Student: The target is a bacterial DUF2007 domain-containing protein: MIQIYSTRLMVEADVIKSILEDNGIRCVLWDSRIGTVYPVIQIRVMVEDEDFEKAEKIIEDYQRENKKNEDGEQINN

The starting antibody Fv is: VH: EVQLVESGGGLVQPGRSLTLSCGASGFIFRGYDMHWVRQAPGKGLEWVSGIEGPGRDTGYADSVKGRFIISRDNAKNSLYLHMRSLTAEDTALYYCAKEEVFEDSIDFVIDYWGQGTLVTVSS VL: QSVLTQPPSVSAAPGQKVAISCSGSTSNIGDYYVSWYQQFPGTAPKLLLYDNNKRPSGIPDRFSGSKSGTSATLGITGLQTGDEAVYFCSTLDGDLGTRLFGGGTKLTVL

The two are predicted to dock like this:
């Protein structure tokens, strides 16, 4: 499986998973990096390799819509 | 079809720097974590460093922390290891390694390795 | 030497079976899943088993794995001359915060 998204926030991971599933893309949240080699633990949204390009486009469109909302409203950094 | 080709190894003096490169093909490089693993002559394998697919997170073994920098260029499908302050203990064959996460797993594994590039640190 | 201890070599005849051990501690094999790698002379390592006993696609079922306590075992049945290689175990270590590899076991098929 291939990573399409990562976040520290379970709520955000659940939103991304829902968007992908609504578009017929099977995805799994991979949160089991116990003993990871990275200092920061993240929740990763994983898809099948065959769905990567379709999922990537869906995520890019989602990020573009969030950027438009961010430009129109003040958000925390 | 997955291919990992390391380069940039050679003979260097202690205290010098060296940059290793790994060219990747046959998979969607930007979606996979990548690692460096080394093997000193007559010794076992040692994990050296890892980097997340997008390049945001990096990890290092204690033996190289502060001296080595892992990086990637996803537009060039390339992985790098910049090594500073080399010592004789860094002499090894350095492997480029691709991570895989199976759906039914809670751990990562290395599913493909390169052939390695030899670094010799000697006076 | 290696934190994960393997016998340096094992041997058996074609058609026989062999077991390759990997001994560690609670902080590694005890708490984490074990993977196994096969390396033929002059070639890159290849993933053989993951999550103690699971086979990736293309690995025949005569390769098997098990874990008990702080030890893991790779089993190979129906030995073929083409199985001559070095076999490495691997796991995370929660105390060291790194991935460990065993010293490797050379299999000879006589």
């Amino acid at each position: 499986m291939i990573q399409i998204y990562s976040t520290r926030l379970m709520v955000e991971a659940d939103v991304i998973k829902s968007i992908l599933e609504d578009n017929g893309i099977r995805c799994v949240l991979w949160d089991s990096r116990i003993g990871t080699v990275y200092p920061v633990i993240q929740i990763r949204v994983m898809v099948e390799d065959e769905d990567f390009e379709k999922a990537e486009k869906i995520i890019e469109d989602y990020q573009r819509e969030n950027k438009k909302n961010e430009d129109g409203e003040q958000i925390n950094n | 079809e997955v291919q990992l080709v390391e380069s940039g190894g050679g003979l260097v003096q202690p205290g010098r720097s060296l940059t290793l490169s790994c060219g990747a093909s046959g998979f969607i490089f930007r979606g996979y974590d990548m690692h460096w693993v080394r093997q000193a002559p007559g010794k076992g394998l040692e994990w050296v460093s890892g980097i997340e697919g997008p390049g945001r997170d990096t990890g290092y073994a204690d033996s190289v922390k502060g001296r080595f920098i892992i990086s990637r260029d996803n537009a060039k499908n390339s992985l790098y290891l910049h090594m500073r302050s080399l010592t004789a203990e860094d002499t090894a064959l350095y492997y480029c390694a691709k991570e895989e996460v199976f759906e039914d797993s809670i751990d990562f594994v290395i599913d493909y390795w390169g052939q390695g590039t030899l670094v010799t640190v000697s006076s | 030497q290696s934190v994960l201890t393997q016998p340096p070599s094992v041997s058996a005849a074609p058609g026989q079976k062999v077991a390759i051990s990997c001994s560690g501690s609670t902080s590694n094999i005890g708490d984490y899943y074990v993977s196994w790698y096969q390396q033929f002379p002059g070639t890159a390592p290849k993933l053989l088993l993951y999550d103690n006993n699971k086979r990736p696609s293309g690995i025949p079922d005569r390769f098997s794995g098990s874990k008990s306590g702080t030890s893991a075992t790779l089993g190979i049945t129906g030995l073929q001359t083409g199985d001559e290689a070095v076999y490495f175990c691997s796991t995370l270590d929660g105390d060291l915060g790194t991935r460990l590899f065993g010293g490797g076991t050379k299999l000879t098929v006589l």

Where do they meet?

Tutor: The heavy chain covers target Met1, Ile2, Gln3, Trp30, Tyr38, Arg44 and a helix bearing Phe52 and Glu56. The light chain sits by target Gly35. Numbering is sequential along each chain. All structures and binding effects here are computed, not measured.

Student: What should I expect heavy-chain I28P and R30T to do to target engagement?

Tutor: Much weaker engagement is predicted. In the parent sequence, both residues rest against target Phe52, and Arg30 forms a salt bridge with target Glu56. The new design cannot be placed reliably, perhaps because it gives up that grip.

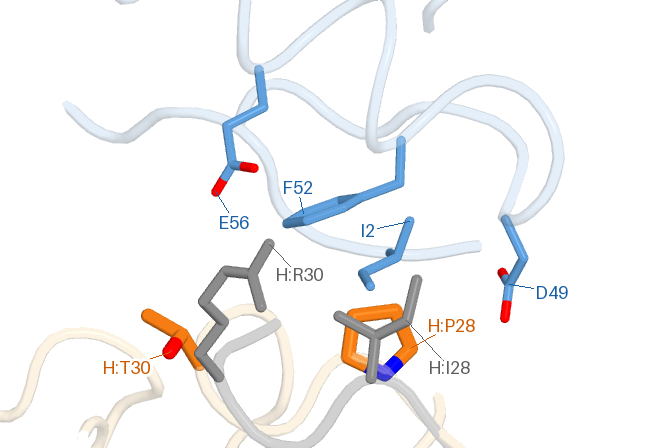
Heavy-chain I28P and R30T overlaid on the parent pose, with old side chains gray, new ones orange, and target Ile2, Phe52 and Glu56 blue. Here and below, any dashes link polar atoms that lie close in one sampled model; the description keeps to bonds found in a majority of the models.

Student: With heavy-chain Y32V and light-chain L92I, is predicted binding less or more avid?

Tutor: Far less avid, as modelled. Heavy-chain Tyr32 touches target Ile2 and hydrogen-bonds to Asp49, while light-chain Leu92 meets target Gly35. Valine lacks tyrosine's hydroxyl, but no dependable pose shows which edit matters.

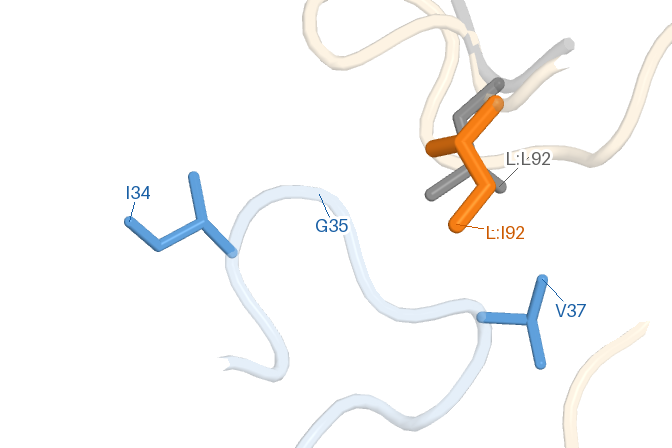
Light-chain L92I overlaid on the parent pose, beside target Ile34, Gly35 and Val37.

Student: Does a design with heavy-chain D33G and light-chain L92K gain or lose computed affinity?

Tutor: It loses predicted affinity. Glycine gives up Asp33's hydrogen bond to target Tyr38 and salt bridge with Arg44. The lysine's new bond to the backbone of target Thr36 apparently cannot compensate.

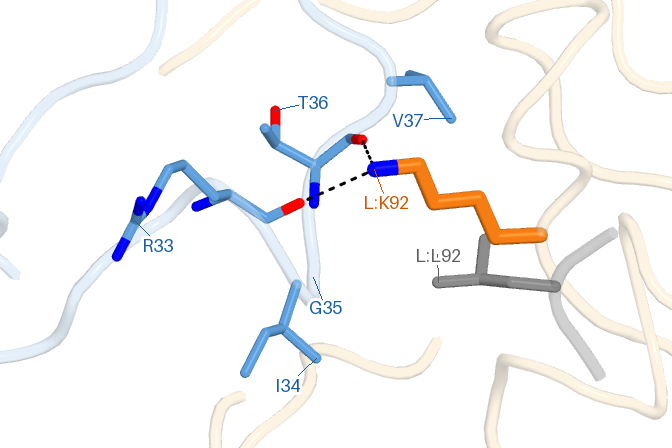
Light-chain L92K beside target Gly35, Thr36 and Val37.

Student: Should I expect heavy-chain P54L and S105G to leave binding intact?

Tutor: Expect a large change for the worse. Proline and leucine both merely graze target Gln3, while position 105 loses its backbone hydrogen bond to target Trp30. Glycine may loosen that loop.

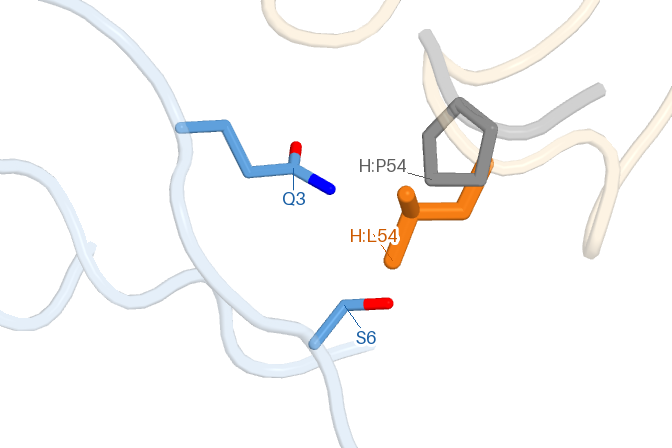
Heavy-chain P54L near target Gln3 and Ser6.

Student: Is weaker binding expected from heavy-chain D57L and V101F?

Tutor: No, better binding is predicted, and this becomes the parent sequence. Leu57 trades a hydrogen bond to target Gln42 for packing across Tyr38, Val40 and Gln42. Phe101 keeps valine's backbone bond to target Met1 and contacts with Trp30 and Met46, and adds packing against Met1 and Val28. Both plausibly cover more nonpolar surface.

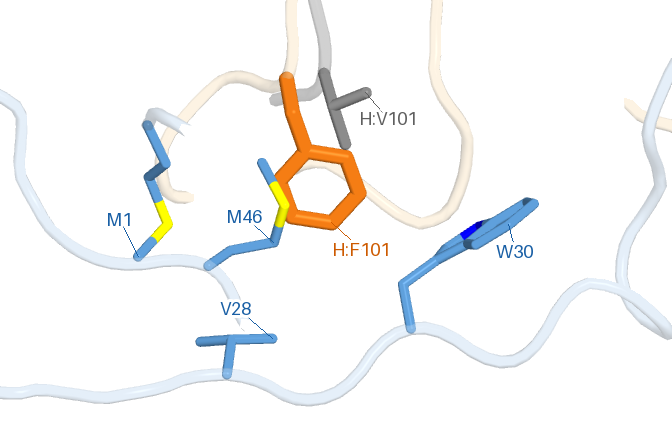
Heavy-chain V101F among target Met1, Val28, Trp30 and Met46.

Student: Predict the consequence of heavy-chain Y32W and E103D.

Tutor: Weaker engagement is expected. Trp32 still touches target Ile2 but loses tyrosine's bond to Asp49. Asp103 withdraws from the like-charged target Glu48, yet finds no steady partner.

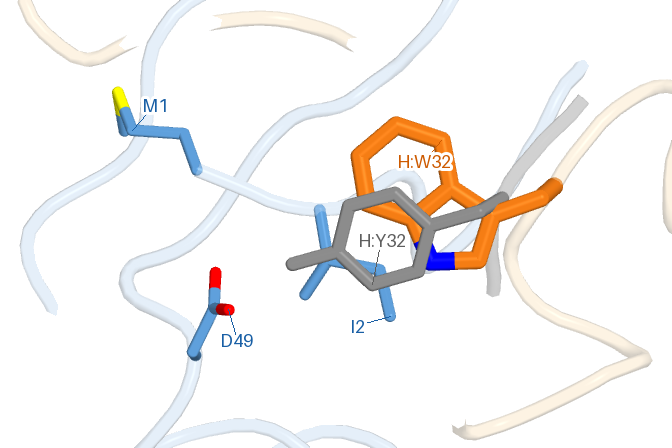
Heavy-chain Y32W beside target Met1, Ile2 and Asp49.

Student: Do heavy-chain G31N and F101T make modelled binding less or more avid?

Tutor: Much less avid, by prediction, with no trustworthy pose. Gly31's backbone bonds to that of target Gln3, where a side chain may fit poorly. Threonine also offers less nonpolar surface than phenylalanine.

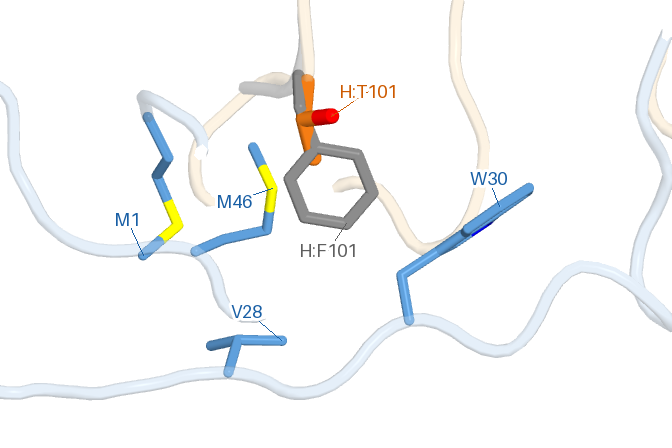
Heavy-chain F101T overlaid on the parent pose, with target Met1, Val28, Trp30 and Met46.

Student: Is computed affinity gained or lost with heavy-chain I28F and I51V?

Tutor: Predicted affinity falls sharply. Val51 keeps the backbone bond to target Tyr38, but Phe28 leaves target Ile2 for Ile4 and Glu56. The antibody shifts, possibly to accommodate the ring, breaking heavy-chain Arg30's salt bridge and Gly31's backbone bond.

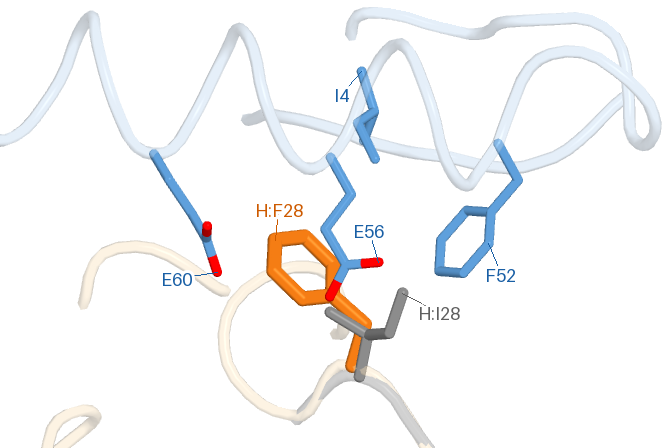
Heavy-chain I28F with the parent overlaid on the new pose, near target Ile4, Phe52 and Glu56.

Student: Should I expect heavy-chain F101W and light-chain L92K to change binding?

Tutor: Yes, for the worse, as computed. Trp101 reaches the same partners as phenylalanine. Leu92 now lies along target Gly35, Thr36 and Val37, whereas lysine holds only Gly35, adding a backbone hydrogen bond. The lost packing may be the cost.

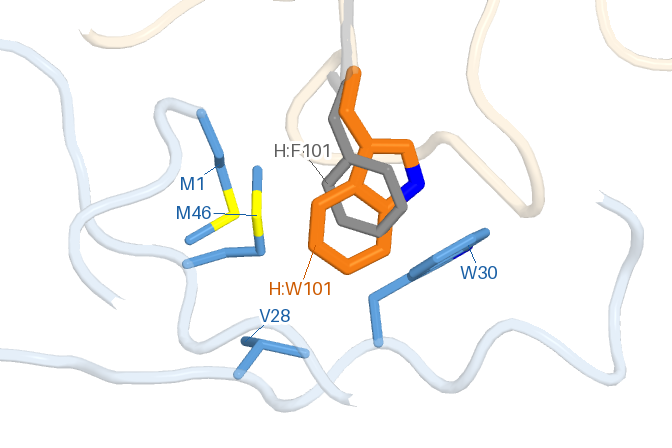
Heavy-chain F101W among target Met1, Val28, Trp30 and Met46.

Student: Is a design with heavy-chain G31N and light-chain L92D expected to bind less well?

Tutor: Yes, far weaker binding is predicted, and no reliable pose emerges. Asparagine may disturb the backbone pairing with target Gln3, while aspartate brings charge where leucine meets target Val37.

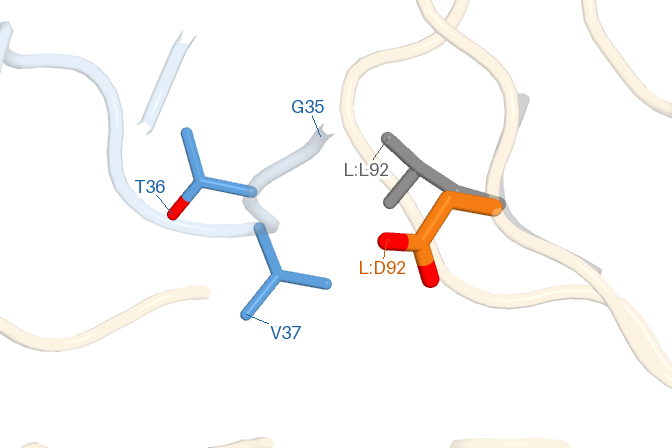
Light-chain L92D overlaid on the parent pose, beside target Gly35, Thr36 and Val37.

Student: What is the expected effect of heavy-chain F101V and light-chain G97V on engagement?

Tutor: Much weaker predicted engagement, with the placement uncertain. Val101 removes the ring beside target Trp30, but the starting design accommodates that valine. Added bulk at light-chain Gly97, which skims target Val37, may therefore contribute.

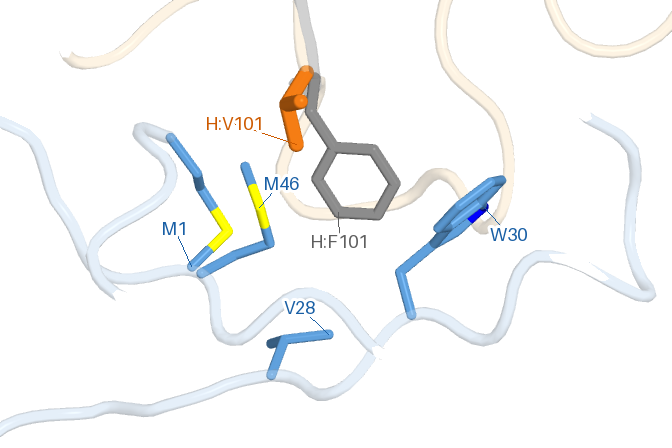
Heavy-chain F101V overlaid on the parent pose, with target Met1, Val28, Trp30 and Met46.

Student: Is a design with heavy-chain R30F and G31R predicted to bind less or more avidly?

Tutor: Far less avidly, the prediction says, without settling on a pose. Phenylalanine cannot replace the salt bridge to target Glu56, and arginine might crowd the backbone pairing with target Gln3.

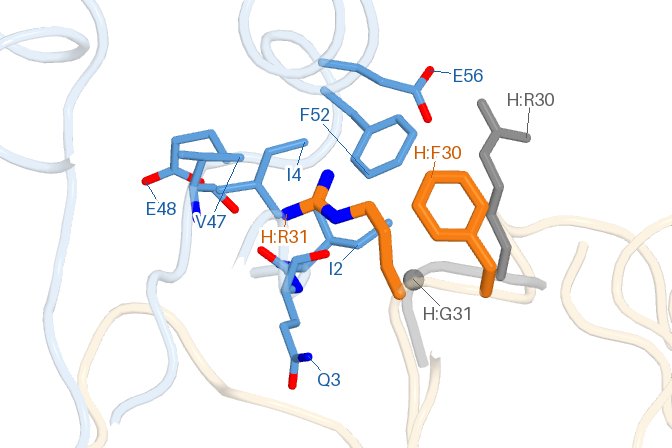
Heavy-chain R30F and G31R overlaid on the parent pose, near target Gln3, Phe52 and Glu56.

Student: Tell me whether heavy-chain E52L with E103N gains or loses modelled affinity.

Tutor: It is predicted to lose affinity. Leu52 keeps the backbone bond to target Tyr38 but forfeits glutamate's hydrogen bonds to Gln3, Ser6 and Gln42, a patch that seems to need a polar partner. Asn103 removes a like charge near target Glu48 but makes little contact.

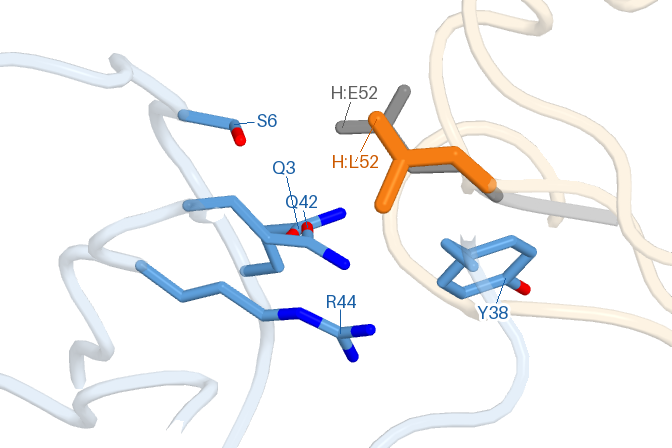
Heavy-chain E52L among target Gln3, Ser6, Tyr38 and Gln42.

Student: Should I expect heavy-chain I28D and E52S to alter binding?

Tutor: Expect it to worsen. Asp28 gives up isoleucine's packing against target Ile2 and Phe52, and Ser52 seems too short to bond with target Gln3, Ser6 and Gln42. The pose also shifts.

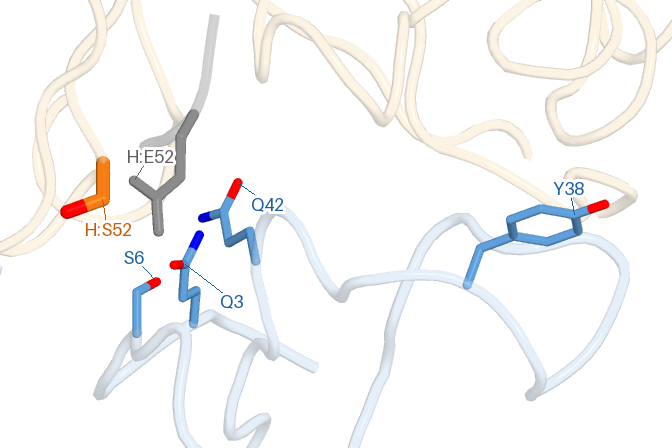
Heavy-chain E52S among target Gln3, Ser6, Tyr38 and Gln42.

Student: Would weaker binding be expected with heavy-chain D33N and light-chain G97T?

Tutor: Yes, much weaker binding is predicted. Neutral Asn33 loses the salt bridge to target Arg44, and heavy-chain positions 33, 51, 52 and 57 all lose contacts with target Tyr38. Asp33 may thus organize this patch, although Thr97, which has no steady contact, could contribute.

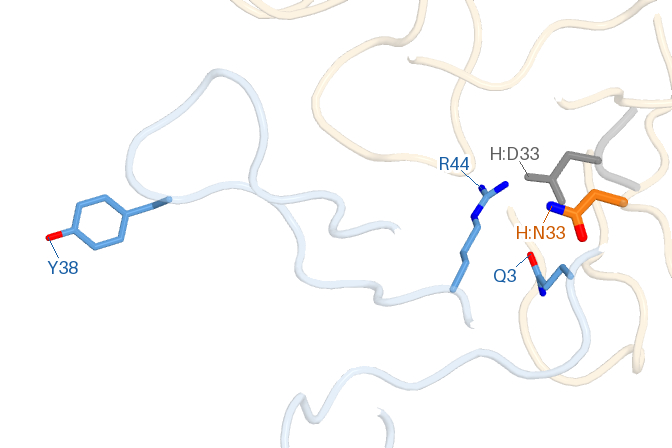
Heavy-chain D33N near target Gln3, Tyr38 and Arg44.

Student: Predict the consequence of heavy-chain R30W and G50R.

Tutor: Far weaker engagement is expected. Trp30 lies against the target helix without the Glu56 salt bridge. Gly50 sits near target Tyr38, whereas arginine bonds to target Gln42 and Asn77 in a different pose, suggesting the original cannot hold the added bulk.

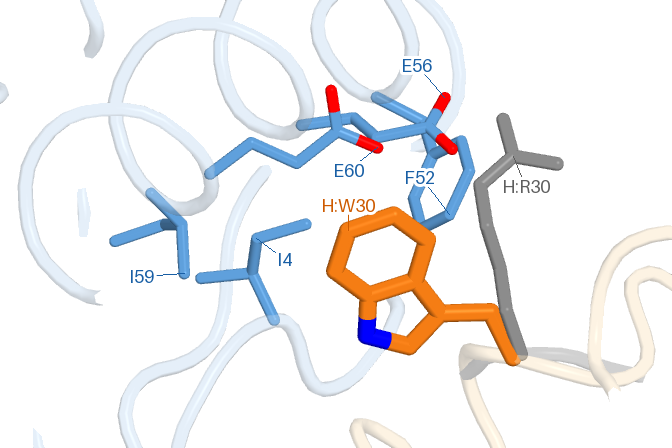
Heavy-chain R30W with the parent overlaid on the new pose, near target Phe52, Glu56 and Glu60.

Student: Is predicted binding less or more avid with heavy-chain E99Q and light-chain G97N?

Tutor: More avid, as modelled, so this becomes the parent sequence. Gln99 loses glutamate's salt bridge with target Arg44, and Asn97 only brushes target Thr36 and Val37, so their own contacts do not explain it. The benefit may be indirect, since heavy-chain Glu103 regains its starting contact with target Met1 and salt bridge with Arg26.

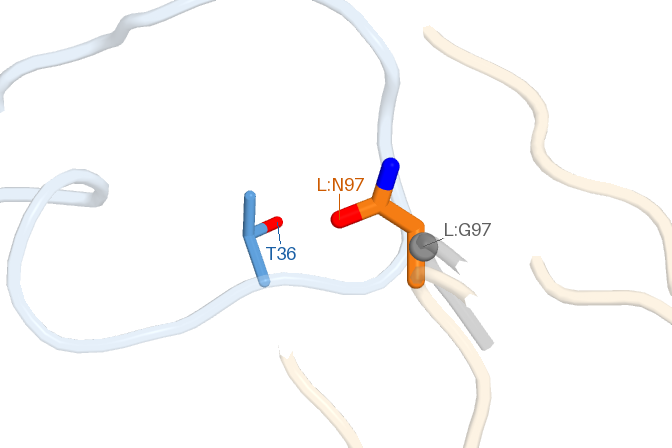
Light-chain G97N near target Thr36.

Student: Should I expect heavy-chain D107G and light-chain R99L to leave binding intact, or change it?

Tutor: Predicted binding stays about the same, and the parent sequence is kept. Glycine drops Asp107's faint contact with target Trp30, while arginine and leucine both scarcely reach target Val37. These positions look peripheral.

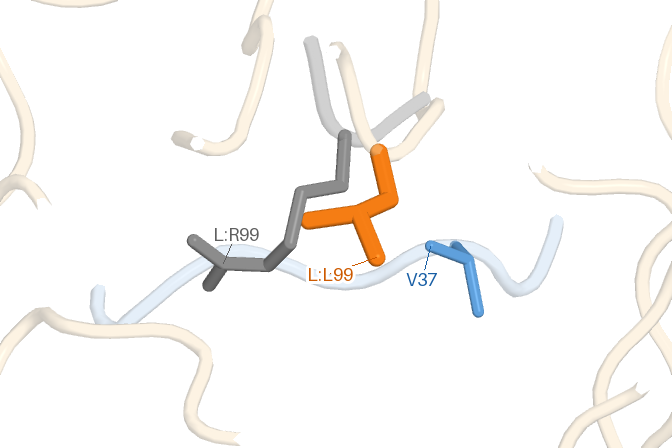
Light-chain R99L near target Val37.

Student: Which design comes out best overall?

Tutor: The one carrying heavy-chain D57L, E99Q and V101F with light-chain G97N: VH: EVQLVESGGGLVQPGRSLTLSCGASGFIFRGYDMHWVRQAPGKGLEWVSGIEGPGRLTGYADSVKGRFIISRDNAKNSLYLHMRSLTAEDTALYYCAKQEFFEDSIDFVIDYWGQGTLVTVSS VL: QSVLTQPPSVSAAPGQKVAISCSGSTSNIGDYYVSWYQQFPGTAPKLLLYDNNKRPSGIPDRFSGSKSGTSATLGITGLQTGDEAVYFCSTLDGDLNTRLFGGGTKLTVL

It is predicted to bind far better than the start, with moderate confidence in its interface.

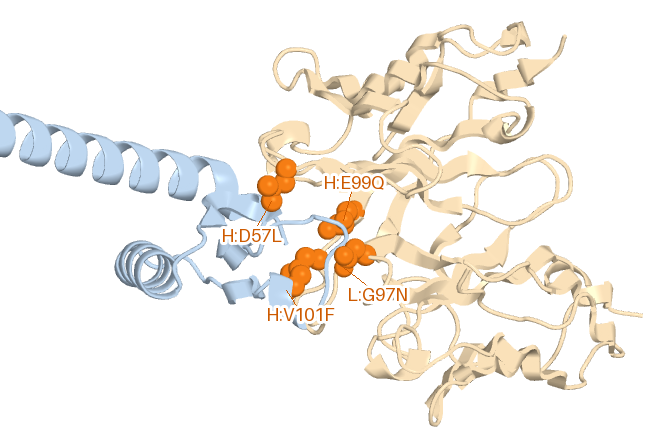
The final complex, with the target pale blue, the antibody pale orange and side chains differing from the start as orange spheres.

Student: What does this target want from a binder?

Tutor: The edits come in pairs, so individual roles are inferred. The predictions favor nonpolar packing: heavy-chain Ile28 on target Ile2 and Phe52, heavy-chain Leu57 on target Tyr38 and Val40, heavy-chain Phe101 on target Met1, Trp30 and Met46, and light-chain Leu92 on target Gly35.

They also favor specific heavy-chain polar groups: positive Arg30 for target Glu56, Tyr32's hydroxyl for target Asp49, negative Asp33 for target Tyr38 and Arg44, and long Glu52 for target Gln3, Ser6 and Gln42. Neutral amides at heavy-chain 99 and light-chain 97 are favored together.

They argue against enlarging heavy-chain Gly31 or Gly50, charging light-chain 92, removing those polar groups, or assuming that a bigger aromatic ring packs better.